# Designing an antibody Fv against a DUF2158 protein

The target is a DUF2158 domain-containing protein from Dyadobacter.

Target sequence: MDTLKFMKGDWVKEKGNDQLMQVDDYQIVETVVCPGGSASLPVTKRVFSGKVWCTWVNENKAVITQPFWEDDLEPASYRQESVRAYPSLNHTH

Starting Fv, numbered sequentially along each chain: VH: QVQLVQSGAEVKKPGSSVKVSCKASGGTAIVYWDHWVRQAPGQGLEYLGYIRSESGYINYNEKFKGRVTITADKSTSTAYMELSSLRSEDTAVYYCAREELTPGLDYYDYWGQGTMVTVSS VL: DVVMTQSPLSLPVTLGQPASISCRSSQSLVHGNGQNALYWFQQRPGQSPRRLIYKASNRDSGVPDRFSGSGSGTDFTLKISRVEAEDVGVYYCMQDYGKPPTFGQGTKLEIK

Predicted starting complex, target first:
Amino acid sequence: MDTLKFMKGDWVKEKGNDQLMQVDDYQIVETVVCPGGSASLPVTKRVFSGKVWCTWVNENKAVITQPFWEDDLEPASYRQESVRAYPSLNHTH
Amino acid sequence: QVQLVQSGAEVKKPGSSVKVSCKASGGTAIVYWDHWVRQAPGQGLEYLGYIRSESGYINYNEKFKGRVTITADKSTSTAYMELSSLRSEDTAVYYCAREELTPGLDYYDYWGQGTMVTVSS
Amino acid sequence: DVVMTQSPLSLPVTLGQPASISCRSSQSLVHGNGQNALYWFQQRPGQSPRRLIYKASNRDSGVPDRFSGSGSGTDFTLKISRVEAEDVGVYYCMQDYGKPPTFGQGTKLEIK
Repeated sequence: MDTLKFMKGDWVKEKGNDQLMQVDDYQIVETVVCPGGSASLPVTKRVFSGKVWCTWVNENKAVITQPFWEDDLEPASYRQESVRAYPSLNHTH
Repeated sequence: QVQLVQSGAEVKKPGSSVKVSCKASGGTAIVYWDHWVRQAPGQGLEYLGYIRSESGYINYNEKFKGRVTITADKSTSTAYMELSSLRSEDTAVYYCAREELTPGLDYYDYWGQGTMVTVSS
Repeated sequence: DVVMTQSPLSLPVTLGQPASISCRSSQSLVHGNGQNALYWFQQRPGQSPRRLIYKASNRDSGVPDRFSGSGSGTDFTLKISRVEAEDVGVYYCMQDYGKPPTFGQGTKLEIK
């Protein structure tokens, strides 16, 4: 595995987007590689896909988890004034 | 604060299964992981797996491949860990622990009291 | 699996004296953002484990400031500046970079 940029629980946002998210887990995919030589059988290898699963709560209070390209994410800071609102989404608005 | 209360001690025969419960109270976080860890008598800690809140995403330690099942019931705020095909070396205290994503901190300081599972013939 | 090796495994200490526990991982635990996926736990006799240090050097809430964590990459240290009677127990490091998370063998701290 290559060096991972983020840790589980890190606050992130997509570059150019204000939606605050938390890093969940890295997406691992299996790929087929040929070891070399024309007679070699292909083998399966597990690699980082380039994407990381991120989770947030949308305006309808639904939990959303989607994969994002790691390179499209940047660190974000959780704002103190929304502390109680995040766990419950400040149900009162 | 979150409080985790686990089900009581169990004595099991080899080849059977055990299901340990972990009931949470007092938590308000939407995003959290319920982890399962065990400790054989006089030994260190061994990780079993976790289940993620909401999505239900699960990660298992591959060493327990096919024997561990982790589930959760949101209606009762209870997580479960089931270990099948029990062997004497599965004798251990089983802990649940909750890691909540709260502002500024990742926490493991919410641990259940532990559940002793004894596997003997 | 990432192997975590603690040293020493048994640590007798005189009250009021410092203690130091080493933890070494079989692979680097540092992420691209500079943080390390390394955690320290304390287990007092007869109790559940309790997290002391997260991300190598950050104390959890309520942990006395005599506990400190340091290190990066593969080598990490937990220090107790002045050991107190309530510090008796077993200390574990844990990594959460590789899957699954893995613990060191534990270091039993005793008052001599």

All structures and binding outcomes here are computed predictions, not measurements.

## Light-chain A37V

True or false: A37V in CDR-L1 would outperform the starting sequence, our initial working design.

Result: False, it is predicted to underperform. Ala37 only grazes target Met7, and with valine the complex cannot be modelled reliably. The branched side chain may need more room than this position offers.

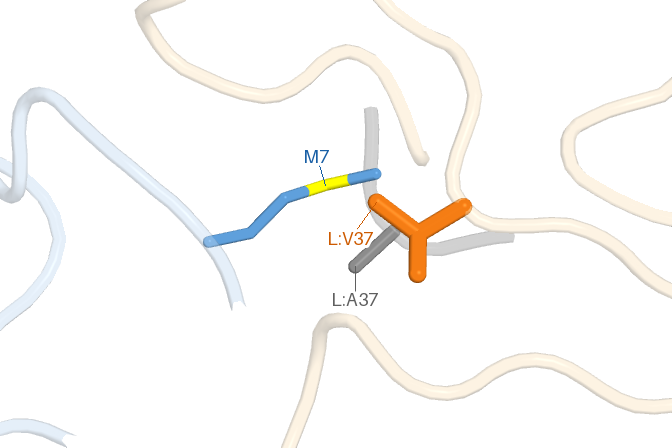
Light-chain A37V, with the old side chain in gray, the new one in orange and target Met7 in blue. These views use one predicted model apiece and draw its polar contacts as dashes; the text counts only contacts that most of the models share.

## Heavy-chain L101N

Which binds more tightly, the working design or its CDR-H3 variant L101N?

Result: Neither; the predictions look equivalent. Leu101 rests against target Gln22, whereas asparagine hydrogen-bonds to the backbone of target Gly9. The polar contact, with some added packing elsewhere, may offset the loss. Leucine stays.

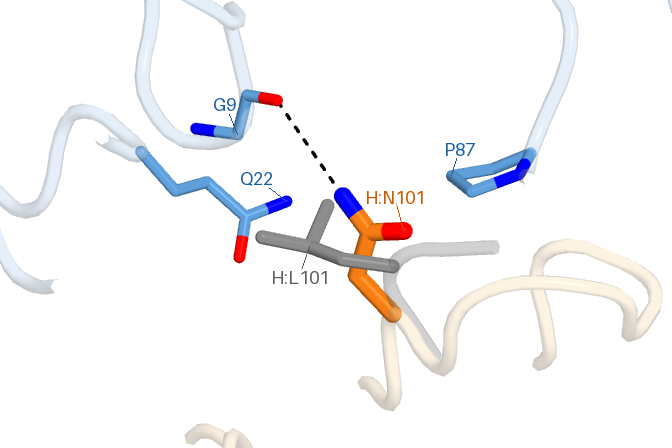
Heavy-chain L101N with target Gly9, Gln22 and Pro87.

## Light-chain Q35N

Which way does affinity move with Q35N in CDR-L1?

Result: Predicted affinity stays put. The shorter amide still lies against target Met7 and adds a hydrogen bond to target Asp10, but heavy-chain Leu101 loses its contact with target Gln22. Glutamine stays.

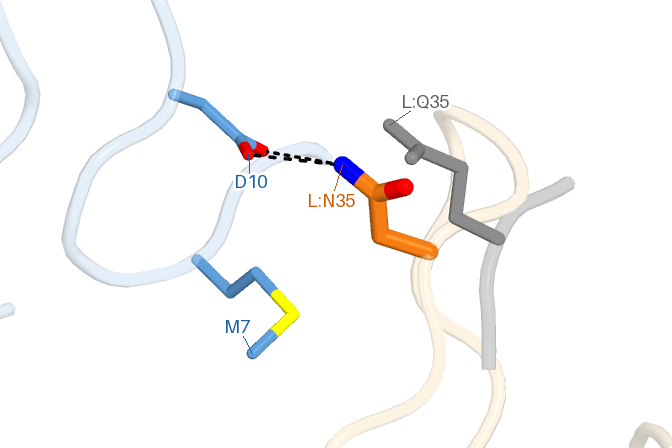
Light-chain Q35N with target Met7 and Asp10.

## Light-chain H31M

True or false: H31M in CDR-L1 would beat the working design.

Result: False, predicted binding is far weaker. His31 nestles against target Leu4, Phe6 and Met7 and hydrogen-bonds to the Phe6 backbone. Methionine yields no dependable binding geometry, suggesting that a flexible chain cannot replace the flat, polar ring.

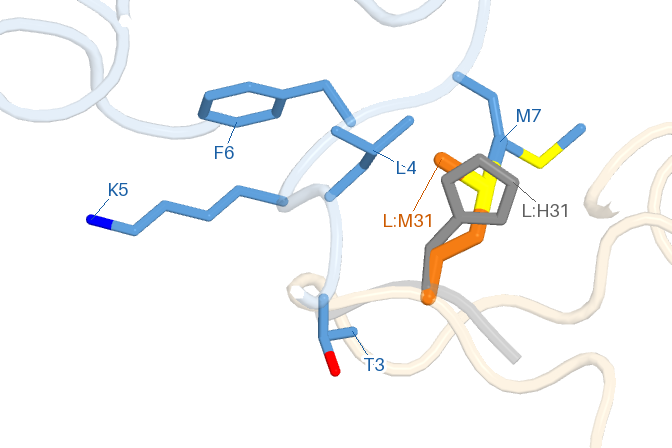
Light-chain H31M with target residues Thr3 through Met7.

## Heavy-chain P103L

Compare P103L in CDR-H3 with the working design: which binds more tightly?

Result: The variant is predicted to, and it becomes the working design. Pro103 contacts target Tyr78, while leucine settles against target Trp11 and Val57. Its larger side chain probably covers this hydrophobic surface better. The gain comes even though light-chain His31 loses its hydrogen bond to target Phe6.

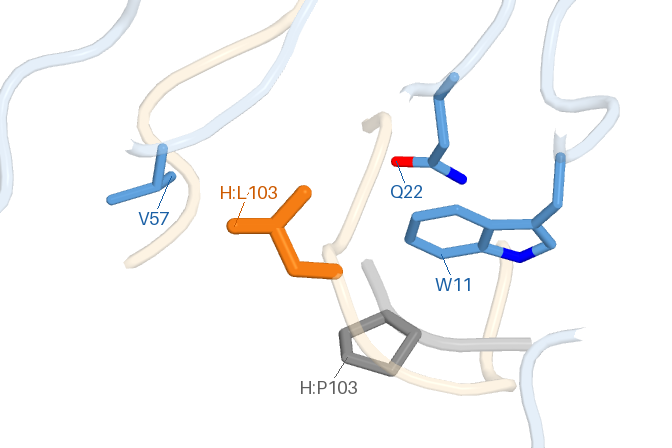
Heavy-chain P103L, with the old binder laid onto the new pose, beside target Trp11, Gln22 and Val57.

## Light-chain H31L

In which direction does H31L in CDR-L1 send affinity?

Result: Sharply downward, by prediction. His31 still touches target Leu4, Phe6 and Met7, while the leucine variant cannot be placed with confidence. Because the working design already lacks the Phe6 hydrogen bond, histidine's shape or polarity likely matters beyond that bond.

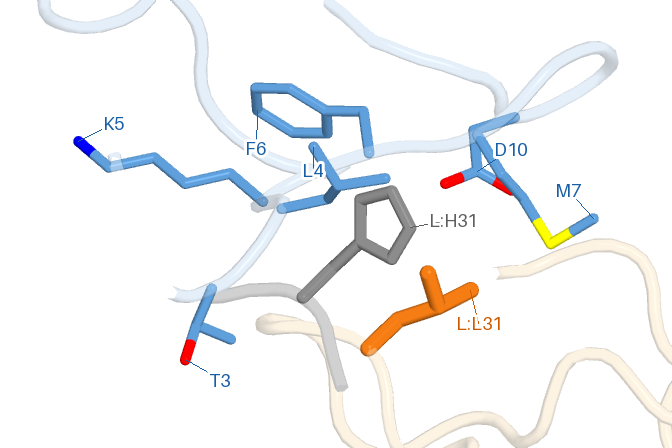
Light-chain H31L with target Thr3 through Met7 and Asp10.

## Heavy-chain E99W

True or false: E99W in CDR-H3 would improve on the working design.

Result: False, it is expected to bind less well. Glu99 forms a salt bridge with target Lys8, whereas tryptophan makes no lasting target contact. Other contacts shift too, but the lost charge pair is the simplest explanation.

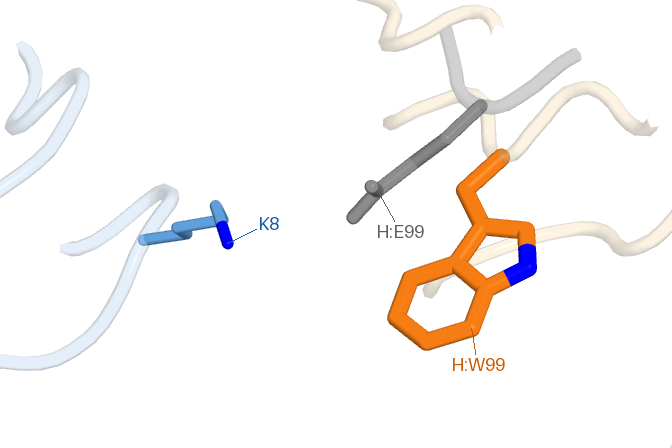
Heavy-chain E99W with target Lys8.

## Light-chain Y97N

Which holds the target more tightly, Y97N in CDR-L3 or the working design?

Result: The working design, as modelled. Tyr97 leans on target Leu4 and hydrogen-bonds to its backbone. Asparagine only brushes Leu4 and seems too short to do either job.

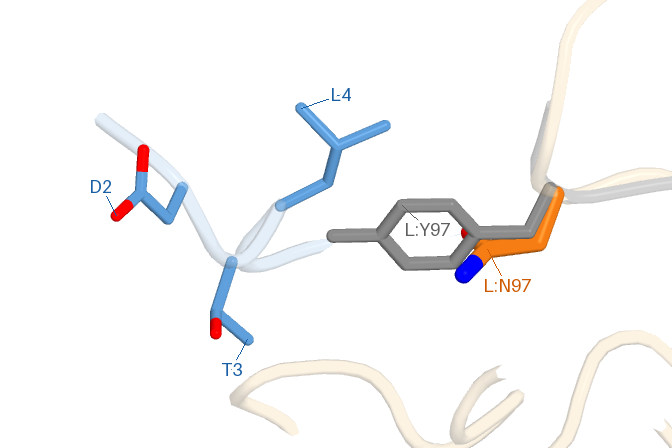
Light-chain Y97N with target Asp2, Thr3 and Leu4.

## Light-chain V30L

Where does affinity go with V30L in CDR-L1?

Result: Upward in the prediction, so the mutation is carried forward. Valine and leucine both merely skim target Thr3, so local contacts do not explain the gain. Among shifts elsewhere, heavy-chain Leu103 reaches target Tyr86 and light-chain His31 regains its bond to target Phe6, so the effect may be indirect.

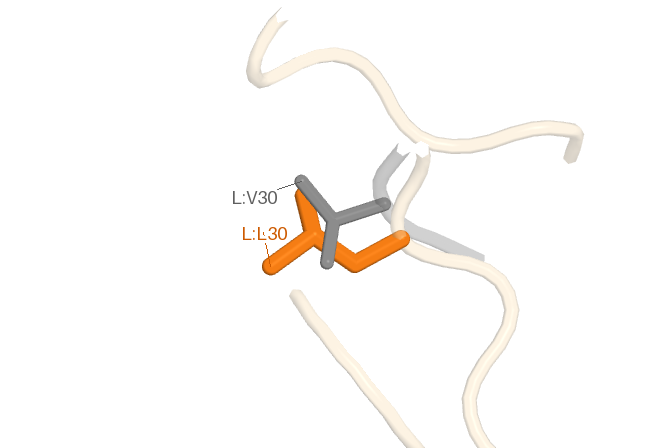
Light-chain V30L, with no target residue close enough to draw.

## Heavy-chain S55I

True or false: S55I in CDR-H2 would outperform the working design.

Result: True, computed binding improves, and the mutation is kept. Ser55 has no stable target partner, while isoleucine sits against target Trp53 and Thr65. Covering these strand residues with a nonpolar side chain apparently outweighs losing the hydrogen bond from heavy-chain Arg52 to target Thr55.

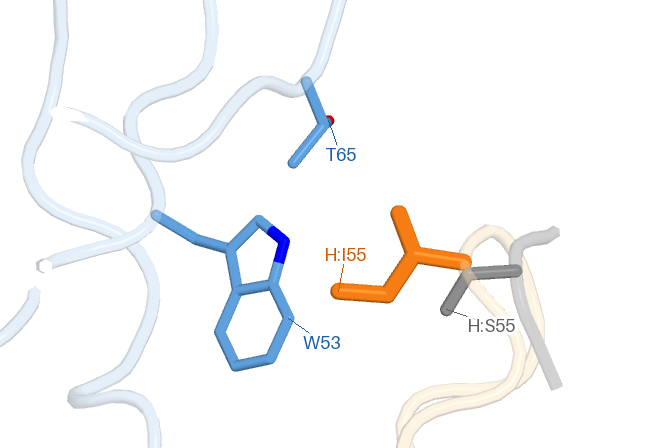
Heavy-chain S55I with target Trp53 and Thr65.

## Heavy-chain W33Y

Set W33Y in CDR-H1 beside the working design: which binds more tightly?

Result: The working design is predicted to. Both rings contact target Lys8 and Asp24, but the hydrogen bond moves from target Asp25 to Asp24. Heavy-chain Tyr57 and Thr102 also lose contacts. Accommodating the hydroxyl may shift the interface unfavorably.

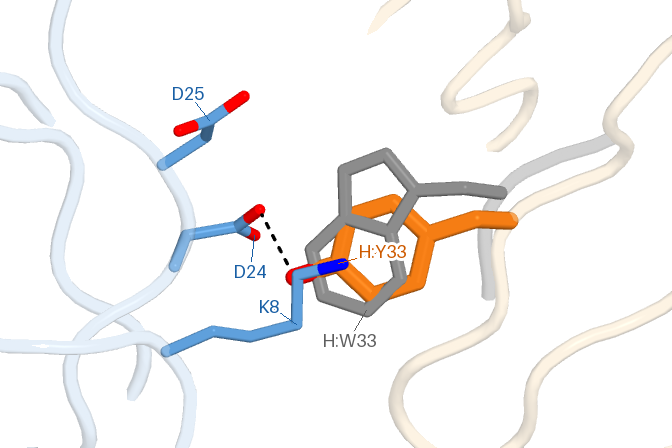
Heavy-chain W33Y with target Lys8, Asp24 and Asp25.

## Heavy-chain A29F

Which way does A29F in CDR-H1 move affinity?

Result: Nowhere, as computed. Either residue makes only glancing contact with target Leu89, so the added ring appears to find little to cover. Alanine stays.

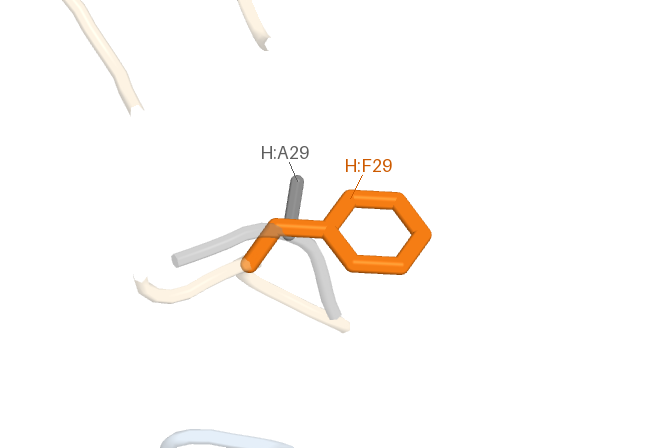
Heavy-chain A29F, with no target residue near enough to show.

## Heavy-chain W33D

True or false: W33D in CDR-H1 would bind better than the working design.

Result: False, it is predicted to bind far worse. Aspartate gives up tryptophan's contacts with target Asp24 and Asp25 and scarcely reaches target Lys8. Removing the ring and placing a negative charge near an acidic patch probably both hurt.

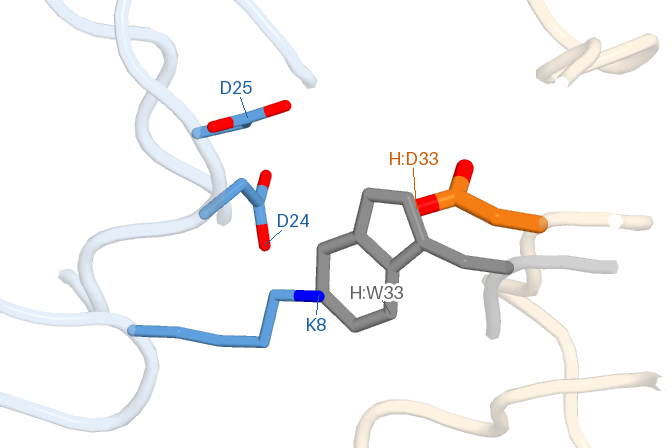
Heavy-chain W33D with target Lys8, Asp24 and Asp25.

## Heavy-chain R52K

Which is the tighter binder, R52K in CDR-H2 or the working design?

Result: The prediction favors the working design. Lysine preserves the salt bridge to target Asp24, yet heavy-chain Trp33 and Tyr57 lose interactions with target Asp25, and new contacts elsewhere do not compensate. Arginine's broad guanidinium group may help organize its neighbors.

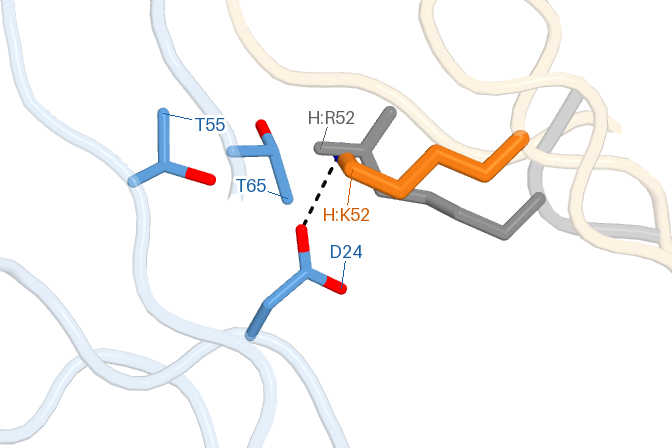
Heavy-chain R52K with target Asp24, Thr55 and Thr65.

## Heavy-chain W33F

In which direction does affinity move with W33F in CDR-H1?

Result: Modelled affinity holds about level, and tryptophan stays. Phenylalanine still lies against target Lys8 and Asp24 but cannot hydrogen-bond to Asp25, suggesting that the ring matters more than the bond. Heavy-chain Tyr57 loses the same contacts as with W33Y, so those losses alone are unlikely to explain that design's decline.

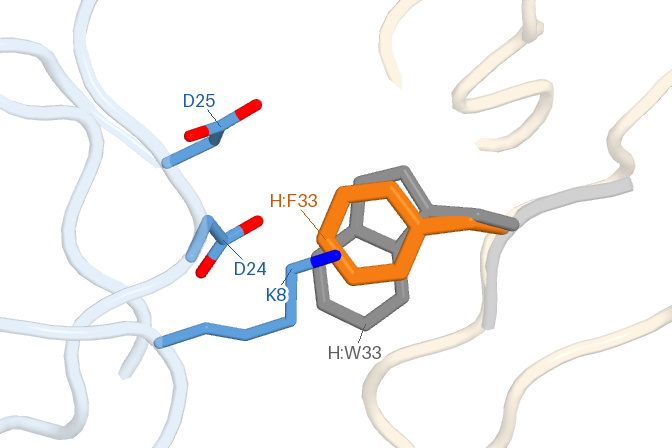
Heavy-chain W33F with target Lys8, Asp24 and Asp25.

## The final design and what the target wants

The best design combines heavy-chain S55I/P103L with light-chain V30L. It is predicted to bind far better than the start, with moderate confidence in the modelled interface.

Final sequence: VH: QVQLVQSGAEVKKPGSSVKVSCKASGGTAIVYWDHWVRQAPGQGLEYLGYIRSEIGYINYNEKFKGRVTITADKSTSTAYMELSSLRSEDTAVYYCAREELTLGLDYYDYWGQGTMVTVSS VL: DVVMTQSPLSLPVTLGQPASISCRSSQSLLHGNGQNALYWFQQRPGQSPRRLIYKASNRDSGVPDRFSGSGSGTDFTLKISRVEAEDVGVYYCMQDYGKPPTFGQGTKLEIK

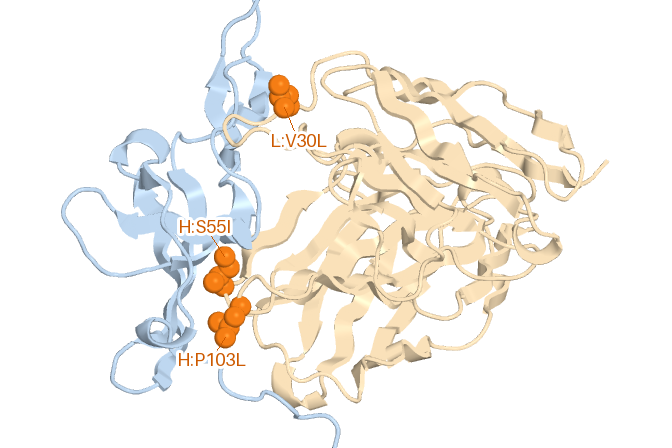
The final complex, with the target in pale blue, the binder in pale orange and side chains that differ from the start as orange spheres.

Along the target's N-terminal loop, the predictions favor light-chain His31 and Tyr97, rings that combine packing with hydrogen bonds to the target backbone. They also prefer leucine at light-chain position 30, for unclear reasons.

On the heavy chain, they favor Glu99 opposite target Lys8, Arg52 opposite target Asp24, and tryptophan or phenylalanine at position 33 against both. Aliphatic side chains do well where they reach target tryptophans: heavy-chain Leu103 at Trp11 and Ile55 at Trp53.

The predictions argue against methionine or leucine at light-chain position 31, valine at 37 and asparagine at 97. On the heavy chain, they disfavor tyrosine and especially aspartate at 33, lysine at 52 and tryptophan at 99. Extra bulk tends to help where it meets hydrophobic surface, and to hurt where it displaces a well-matched charge.